Nanobody variants against a putative Cytophagales nucleotidyltransferase

Target, a putative nucleotidyltransferase (possibly one domain of it): MMYGLAPADLEAITAVLRLFPEVEEALLFGSRAMGNYGPGSEIDLAIKGAALTFDQYLTLLVKLEELDGLHTIDAVHYETIKNADLRDRIRRVGVRIYSQPEKIKPHL

Starting nanobody: DVQLQASGGGSVQAGGSLRLSCVASQNISLKFLAGWYRQVPGSQRERVALIAGDIIKYAGSVEGRFTISRDNAKNSIYLQMNNLKPEDSAVYYCRANRNESYWGQGTQVTVSS

Structure prediction before any mutation:
Amino acid sequence: MMYGLAPADLEAITAVLRLFPEVEEALLFGSRAMGNYGPGSEIDLAIKGAALTFDQYLTLLVKLEELDGLHTIDAVHYETIKNADLRDRIRRVGVRIYSQPEKIKPHL
Amino acid sequence: DVQLQASGGGSVQAGGSLRLSCVASQNISLKFLAGWYRQVPGSQRERVALIAGDIIKYAGSVEGRFTISRDNAKNSIYLQMNNLKPEDSAVYYCRANRNESYWGQGTQVTVSS
């Protein structure tokens, strides 16, 4: 329903994201966020979480890839993006589909 | 230009072995998520093997027979396929995921009884 994603698909994705407290939020971007997707369009996610380590990010990618029946999921770790065009595109068109319900910021 | 090049397919008798190779262009890193998929006409693409850093995963149907590996110096991933069965016949695709999905052109594997 939302952005061409069935509720079950969105729930499966967010269930994986909840396994990582270091993930603060996730944004959908690309053709689905802009509303110009086709039936075979990939799911483009920007994963926000400054505390998410590289190893945790790799584990997250594997768990997303293991989801059955979903379109191809391409997830990028937002804080590590070096390509300015990509970062700007996510800022312009990104739609939040997940927010961590608990605080995950470090206590300082 | 082709960004991922898959090769090493062919015809082999059941019980045989093949080694698939996937070479990525220098501007594509294989140290994120990379892997092998396969597809028979009329079916959905099936995950075969994934590699991400030190994480390696296999489909249950190939575990113990197939081995994925990565050579960073050659910017390549490989799939060693041992004890091949007729049901392993498919077009095999390599994939890399870093910011965007990249797919190879596919290489045919045919296993005869």

The site combined a helical face (target Phe54, Tyr57, Leu58, Thr59, Leu61, Val62, Glu65 and Glu66) with a neighboring loop and strand (target Asp68 to Val76). The starting binder's CDR1 and CDR2 lay on the helix, its framework Tyr37 and Arg47 met target Glu65, and CDR3 reached target Asp74 and Leu86. Numbering runs sequentially along each chain, without an antibody scheme. All structures and effects on binding were computed, and none was tested experimentally.

1. What p.Lys31Phe, p.Lys57Arg and p.Glu100Gln did to predicted binding, relative to the start, was improve it. In CDR2, Lys57 had rested on target Val62, whereas Arg57 formed a salt bridge with target Glu66. Phe31 made no steady contact, and Gln100 removed a negative charge near target Asp74. Better charge matching may have outweighed a few contacts lost elsewhere, though no replacement was isolated. This became the working design.

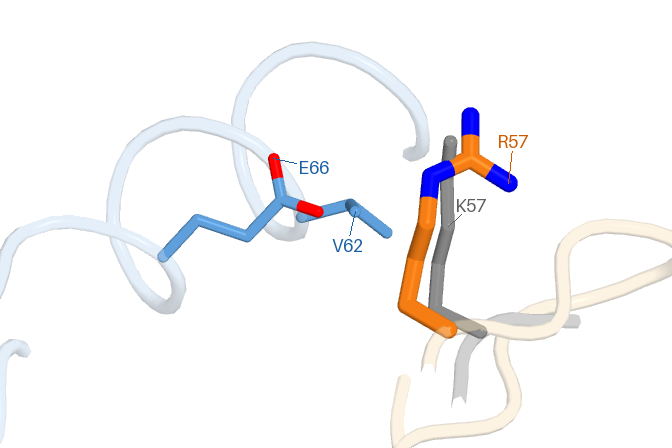
Binder p.Lys57Arg near target Val62 and Glu66, with the old side chain gray, the new one orange and target residues blue. These views use one predicted model apiece and draw its polar contacts as dashes; the text counts only contacts that most of the models share.

2. The variant carrying p.Gly53Asp, p.Ile55Val and p.Ser101Trp was classified as strongly affinity-reducing in the prediction. No reliable complex emerged. In the working design, CDR2 Ile55 covered target Thr59 and Val62, and CDR3 Ser101 hydrogen-bonded to target Asp74. Valine's shorter reach, tryptophan's bulk or a new charge near target Leu58 could each have been responsible.

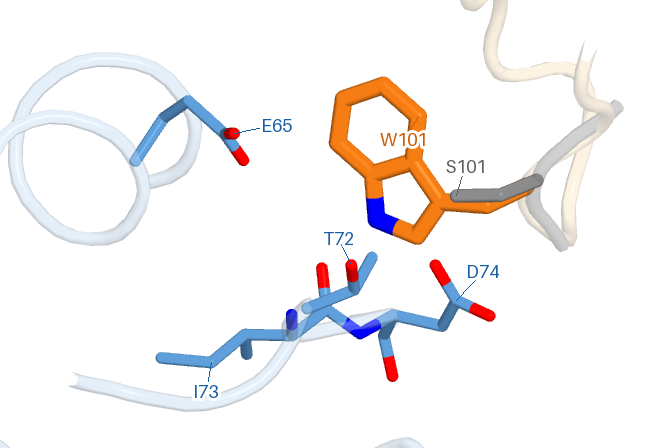
Binder p.Ser101Trp, laid onto the earlier design's pose, near target Thr72, Ile73 and Asp74.

3. When p.Gly53Arg, p.Ile55Met and p.Arg57Glu were introduced, the computed verdict was severe impairment. The binder's position became uncertain. Glu57 put an acid where arginine had paired with target Glu66, so repulsion was plausible, but the other two CDR2 replacements could also have contributed.

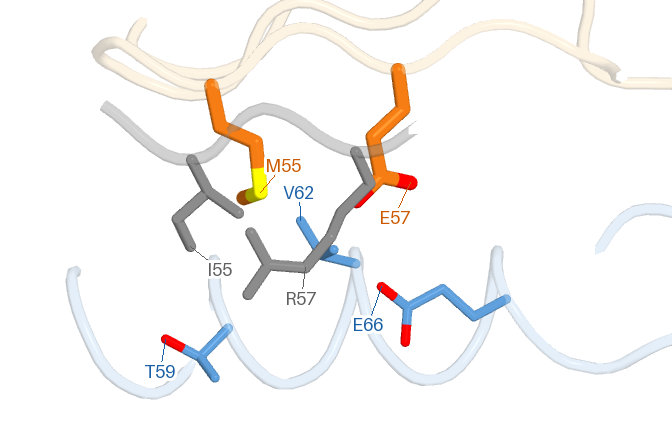
Binder p.Ile55Met and p.Arg57Glu near target Thr59, Val62 and Glu66.

4. With p.Ile55Val and p.Ser101Gly, affinity was expected to fall sharply. No dependable pose was found. Valine had one carbon fewer to offer target Thr59 and Val62, while glycine removed the hydroxyl that had bonded to target Asp74 and may have loosened CDR3.

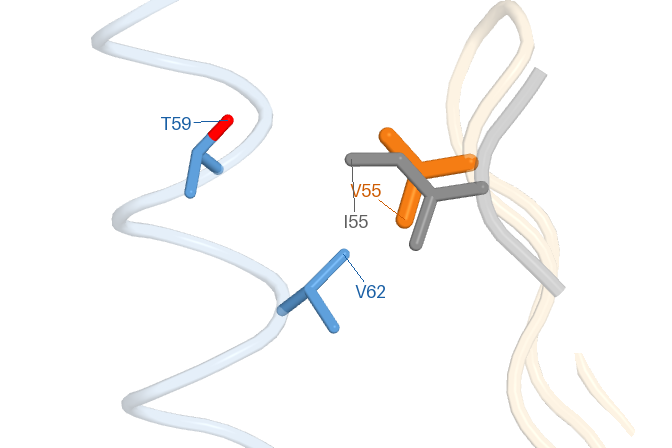
Binder p.Ile55Val near target Thr59 and Val62.

5. With p.Phe32Asp, p.Ile55Leu and p.Asn97His in place, the modelled binder plausibly bound about the same. In CDR1, Asp32 kept contact with target Phe54 but exchanged target Tyr57 for Leu61. Leu55 retained isoleucine's contacts and added target Leu58. In CDR3, His97 traded a hydrogen bond to target Asp74 for packing there and a bond to the target Ala75 backbone. Binder Arg47 lost its salt bridge to target Asp68. Gains and losses may have cancelled, and the working design stayed.

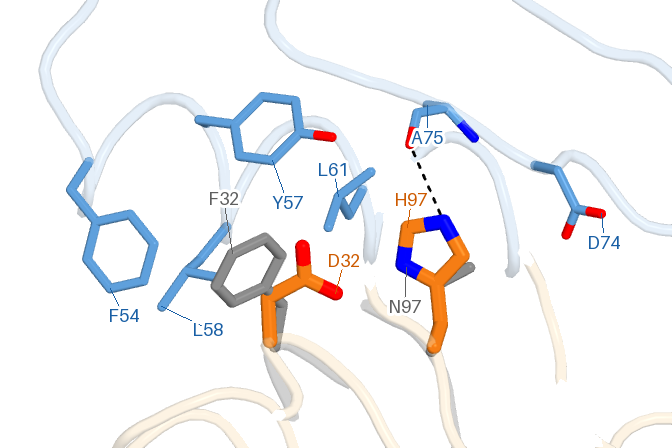
Binder p.Phe32Asp and p.Asn97His near target Phe54, Tyr57, Leu61, Asp74 and Ala75.

6. The effect of p.Gly53Pro, p.Ile55Val and p.Arg57Lys was to reduce predicted binding greatly. The model could not place the binder convincingly. Proline may have distorted CDR2, and lysine at 57 had not paired with target Glu66 in the starting design. Val55 had again accompanied a large loss, though never on its own.

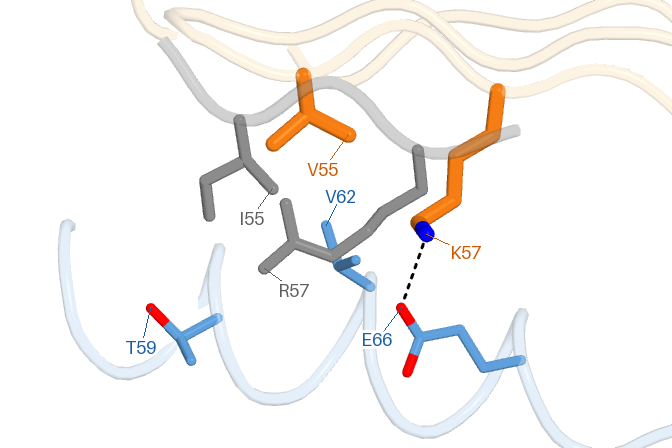
Binder p.Arg57Lys and p.Ile55Val near target Thr59, Val62 and Glu66.

7. The combination of p.Leu33Val, p.Leu50Pro and p.Ser101Thr was classed as strongly affinity-reducing by computation. No trustworthy arrangement remained to inspect. Binder Leu33 had lain against target Leu61 and Val62, and Leu50 against target Glu65. Proline could have disrupted the strand leading into CDR2, although the branched side chains at 33 and 101 were also suspects.

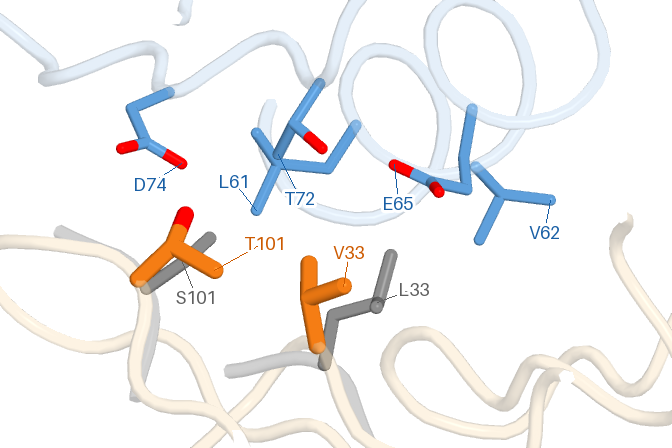
Binder p.Ser101Thr and p.Leu33Val, laid onto the earlier design's pose, near target Leu61, Val62 and Asp74.

8. When p.Ala34Leu was introduced, the predicted verdict was improvement. Neither side chain at this CDR1 position steadily touched the target, and binder Leu33 and Arg47 actually lost contacts. The interface did not explain the gain; better packing within the nanobody was one possibility. Leu34 joined the working design.

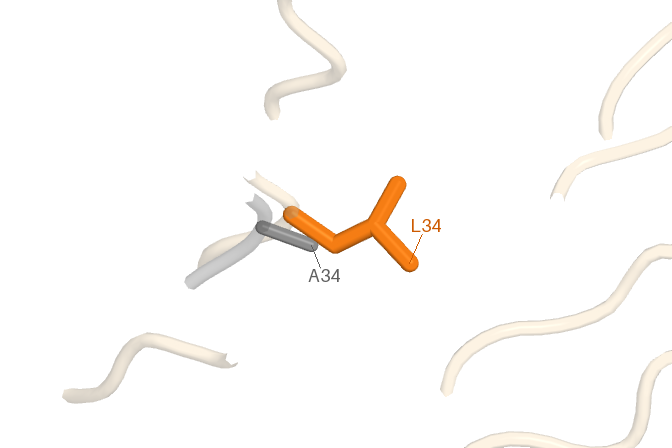
Binder p.Ala34Leu, with no target residue close enough to be drawn.

9. With p.Leu30Tyr, p.Phe32Tyr and p.Leu50Ile, affinity was expected to increase. Position 30 stayed clear of the target, and Tyr32 lay on target Phe54 and Tyr57 as phenylalanine had. Ile50 kept leucine's contact with target Glu65 and added Val62, while binder Arg47 regained packing on target Glu66. Fuller coverage of the helix may have helped. All three replacements were carried forward.

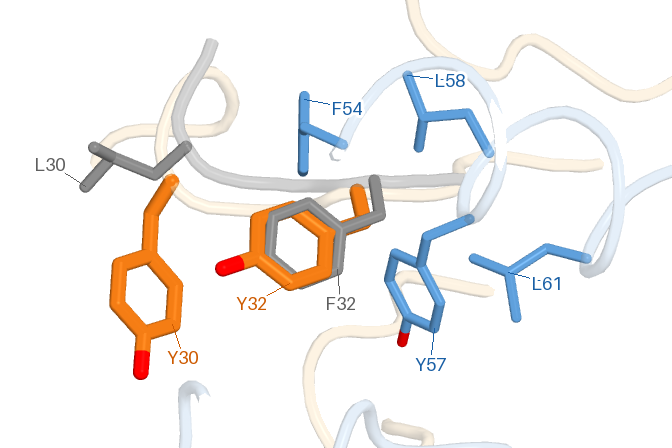
Binder p.Phe32Tyr and p.Leu30Tyr, with target Phe54, Tyr57, Leu58 and Leu61.

10. With p.Tyr32Phe in place, the binder plausibly bound the same, by prediction. Either ring rested on target Phe54 and Tyr57. The hydroxyl therefore seemed dispensable, pointing to position 30 or 50 as the source of the preceding gain. The working design kept Tyr32.

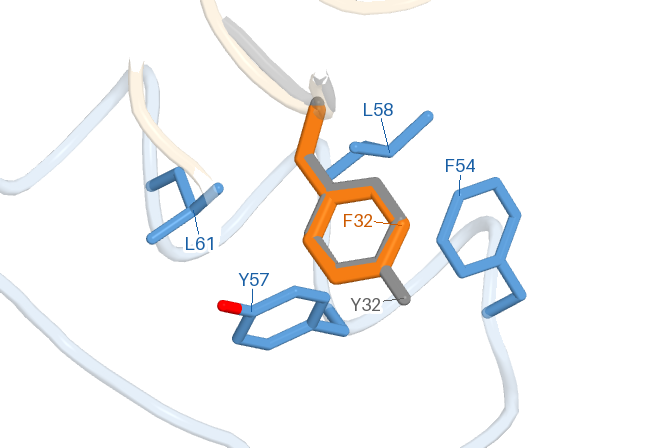
Binder p.Tyr32Phe near target Phe54, Tyr57, Leu58 and Leu61.

11. What p.Tyr32Asp and p.Asn97Met did to modelled binding was improve it. Asp32 only grazed the aromatic patch that tyrosine had covered. Met97 gave up asparagine's hydrogen bond to target Asp74 and packed against both that residue and target Leu61, apparently suiting a flexible, nonpolar chain. Binder Arg47 recovered its salt bridge with target Asp68, and Ala52 its contact with target Leu58. Credit could not be divided, and both replacements entered the working design.

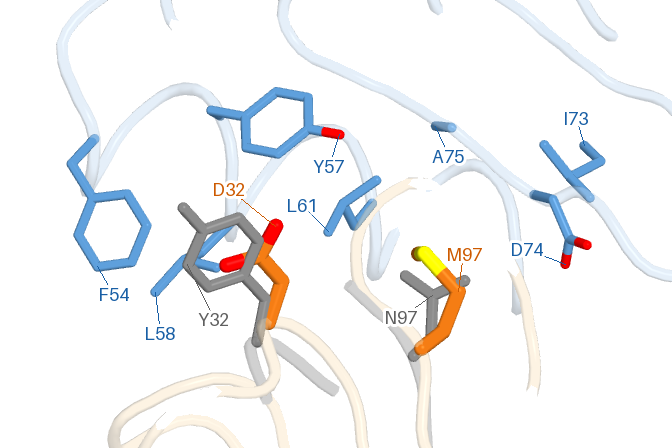
Binder p.Tyr32Asp and p.Asn97Met near target Phe54, Tyr57, Leu61 and Asp74.

12. The p.Leu33Trp variant was classified as strongly affinity-reducing in the model. Leucine had touched target Glu65, and tryptophan added target Leu61 and Val62. However, binder Ile50 lost target Val62, and Arg47 lost both its packing on target Glu66 and its salt bridge with Asp68. The large ring probably crowded its neighbors out of position.

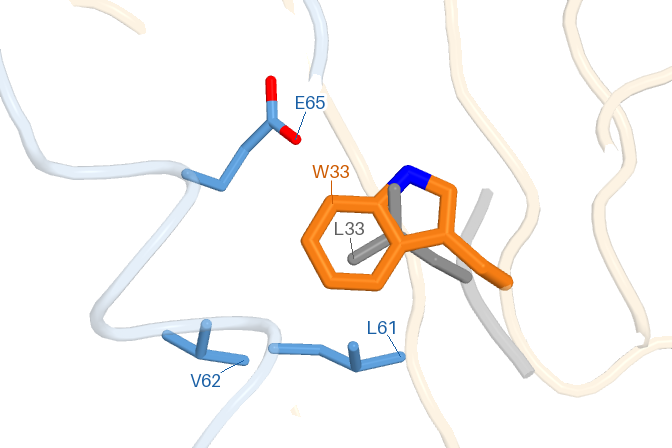
Binder p.Leu33Trp near target Leu61, Val62 and Glu65.

13. When p.Ser101Leu was introduced, the computed verdict was severe impairment. Serine had hydrogen-bonded to target Asp74 through both its backbone and its hydroxyl. Leucine kept neither bond and merely packed against target Thr72 and Asp74. This single replacement suggested that a small polar residue mattered here, consistent with the earlier variants carrying tryptophan, glycine or threonine.

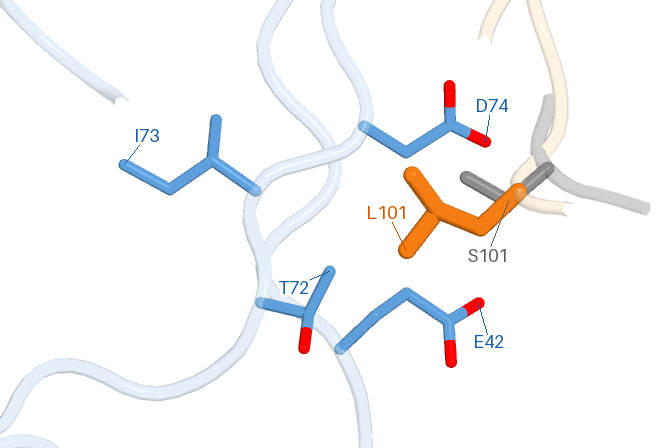
Binder p.Ser101Leu near target Thr72, Ile73 and Asp74.

14. With p.Leu33Trp and p.Ala52Val, affinity was expected to drop steeply. In CDR2, Val52 added target Val62 to alanine's contact with Leu58, and Trp33 again spread across the helix. Binder Ile50 lost target Val62, while Arg47 lost its bonds to target Asp68 and the Glu65 backbone. Tryptophan alone had been similarly damaging, so valine offered no rescue, but its own effect remained unclear.

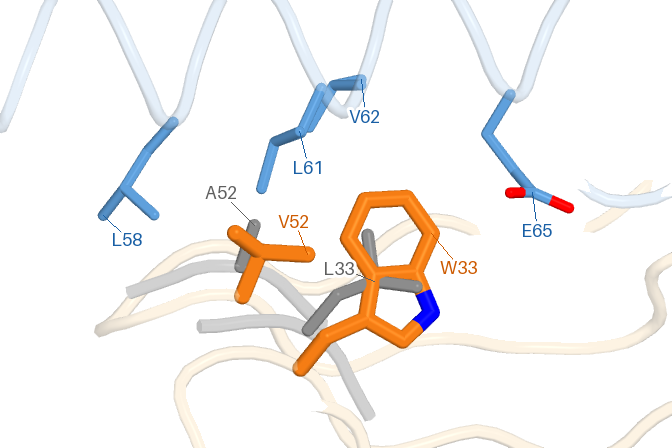
Binder p.Leu33Trp and p.Ala52Val near target Leu58, Leu61, Val62 and Glu65.

15. With p.Ile55Phe and p.Arg95Asn in place, the binder was predicted to bind far worse. No credible pose resulted. In CDR3, Arg95 had formed salt bridges with target Glu65 and Asp74 and bonded to the target Ile73 backbone, a network that short, neutral asparagine was unlikely to sustain. Phenylalanine may also have been too bulky for isoleucine's place on target Leu58, Thr59 and Val62.

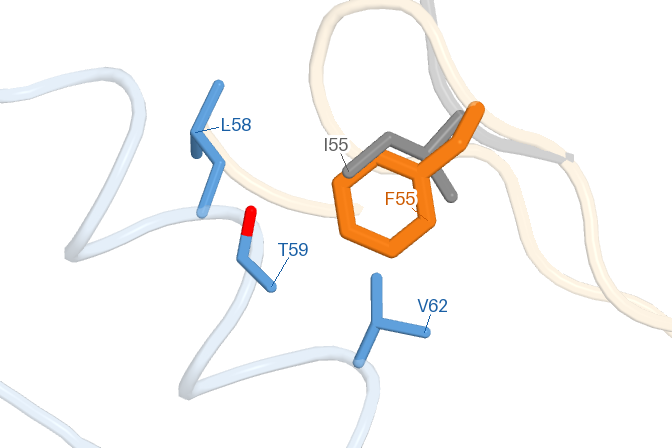
Binder p.Ile55Phe, laid onto the earlier design's pose, near target Leu58, Thr59 and Val62.

16. The effect of p.Ala52Gly on predicted binding was to reduce it. Alanine's methyl group had rested on target Leu58, whereas glycine only brushed target Leu58 and Val62. New contacts from binder Asp32 and Arg57 did not make up the difference. A small gap or a more flexible CDR2 could have explained the loss.

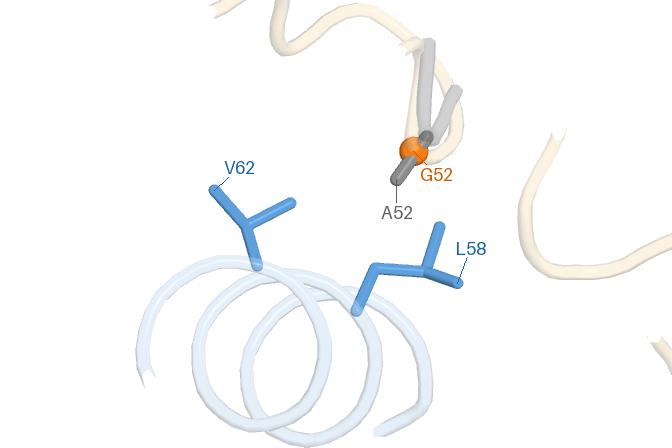
Binder p.Ala52Gly near target Leu58 and Val62.

17. The variant carrying p.Ala52Phe, p.Arg57Leu and p.Asn99Tyr was classed as strongly affinity-reducing by prediction. Phe52 left target Leu58 for Leu61, Val62 and Glu65, and binder Ile50 lost its contacts with the latter two. Leu57 touched target Glu66 but could not form a salt bridge. In CDR3, Tyr99 kept target Val76 and Leu86 and added Ile81 and a hydrogen bond to the Thr80 backbone. Crowding and the lost charge pair probably outweighed any benefit there.

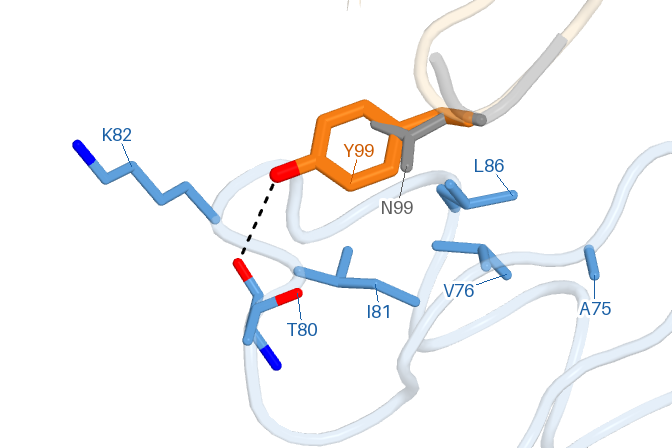
Binder p.Asn99Tyr near target Val76, Thr80, Ile81 and Leu86.

Variant 11 was the best overall, with a confidently modelled interface and far better predicted binding than the start. It carried p.Leu30Tyr, p.Lys31Phe, p.Phe32Asp, p.Ala34Leu, p.Leu50Ile, p.Lys57Arg, p.Asn97Met and p.Glu100Gln.

Final nanobody: DVQLQASGGGSVQAGGSLRLSCVASQNISYFDLLGWYRQVPGSQRERVAIIAGDIIRYAGSVEGRFTISRDNAKNSIYLQMNNLKPEDSAVYYCRAMRNQSYWGQGTQVTVSS

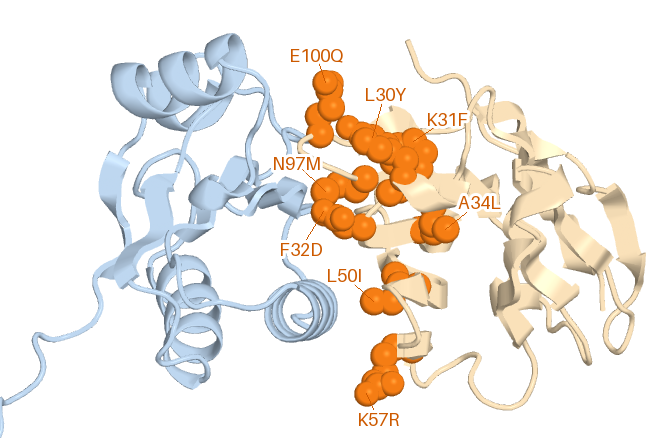
The whole final complex, with the target pale blue, the binder pale orange and side chains that differ from the start as orange spheres.

The predictions favored a binder that answered the target's acids with positive charges and hydrogen bonds: Arg95 for target Glu65 and Asp74, Arg57 for target Glu66, Arg47 for target Asp68, Tyr37 for target Glu65, and a small polar Ser101 for target Asp74. Along the helix, they favored modest aliphatic side chains, with binder Leu33, Ile50, Ala52 and Ile55 covering target Leu58, Thr59, Val62 and Glu65, and Met97 reaching target Leu61. Binder Leu34 helped without touching the target, and position 32 did not need a ring.

The clearest things to avoid, each tested alone, were tryptophan at binder position 33, leucine at 101 and glycine at 52. Replacing binder Gly53, Arg57 or Arg95, or shortening Ile55, was disfavored only in combinations. Extra contacts from a bulky residue did not improve predicted binding when neighboring packing and salt bridges were lost.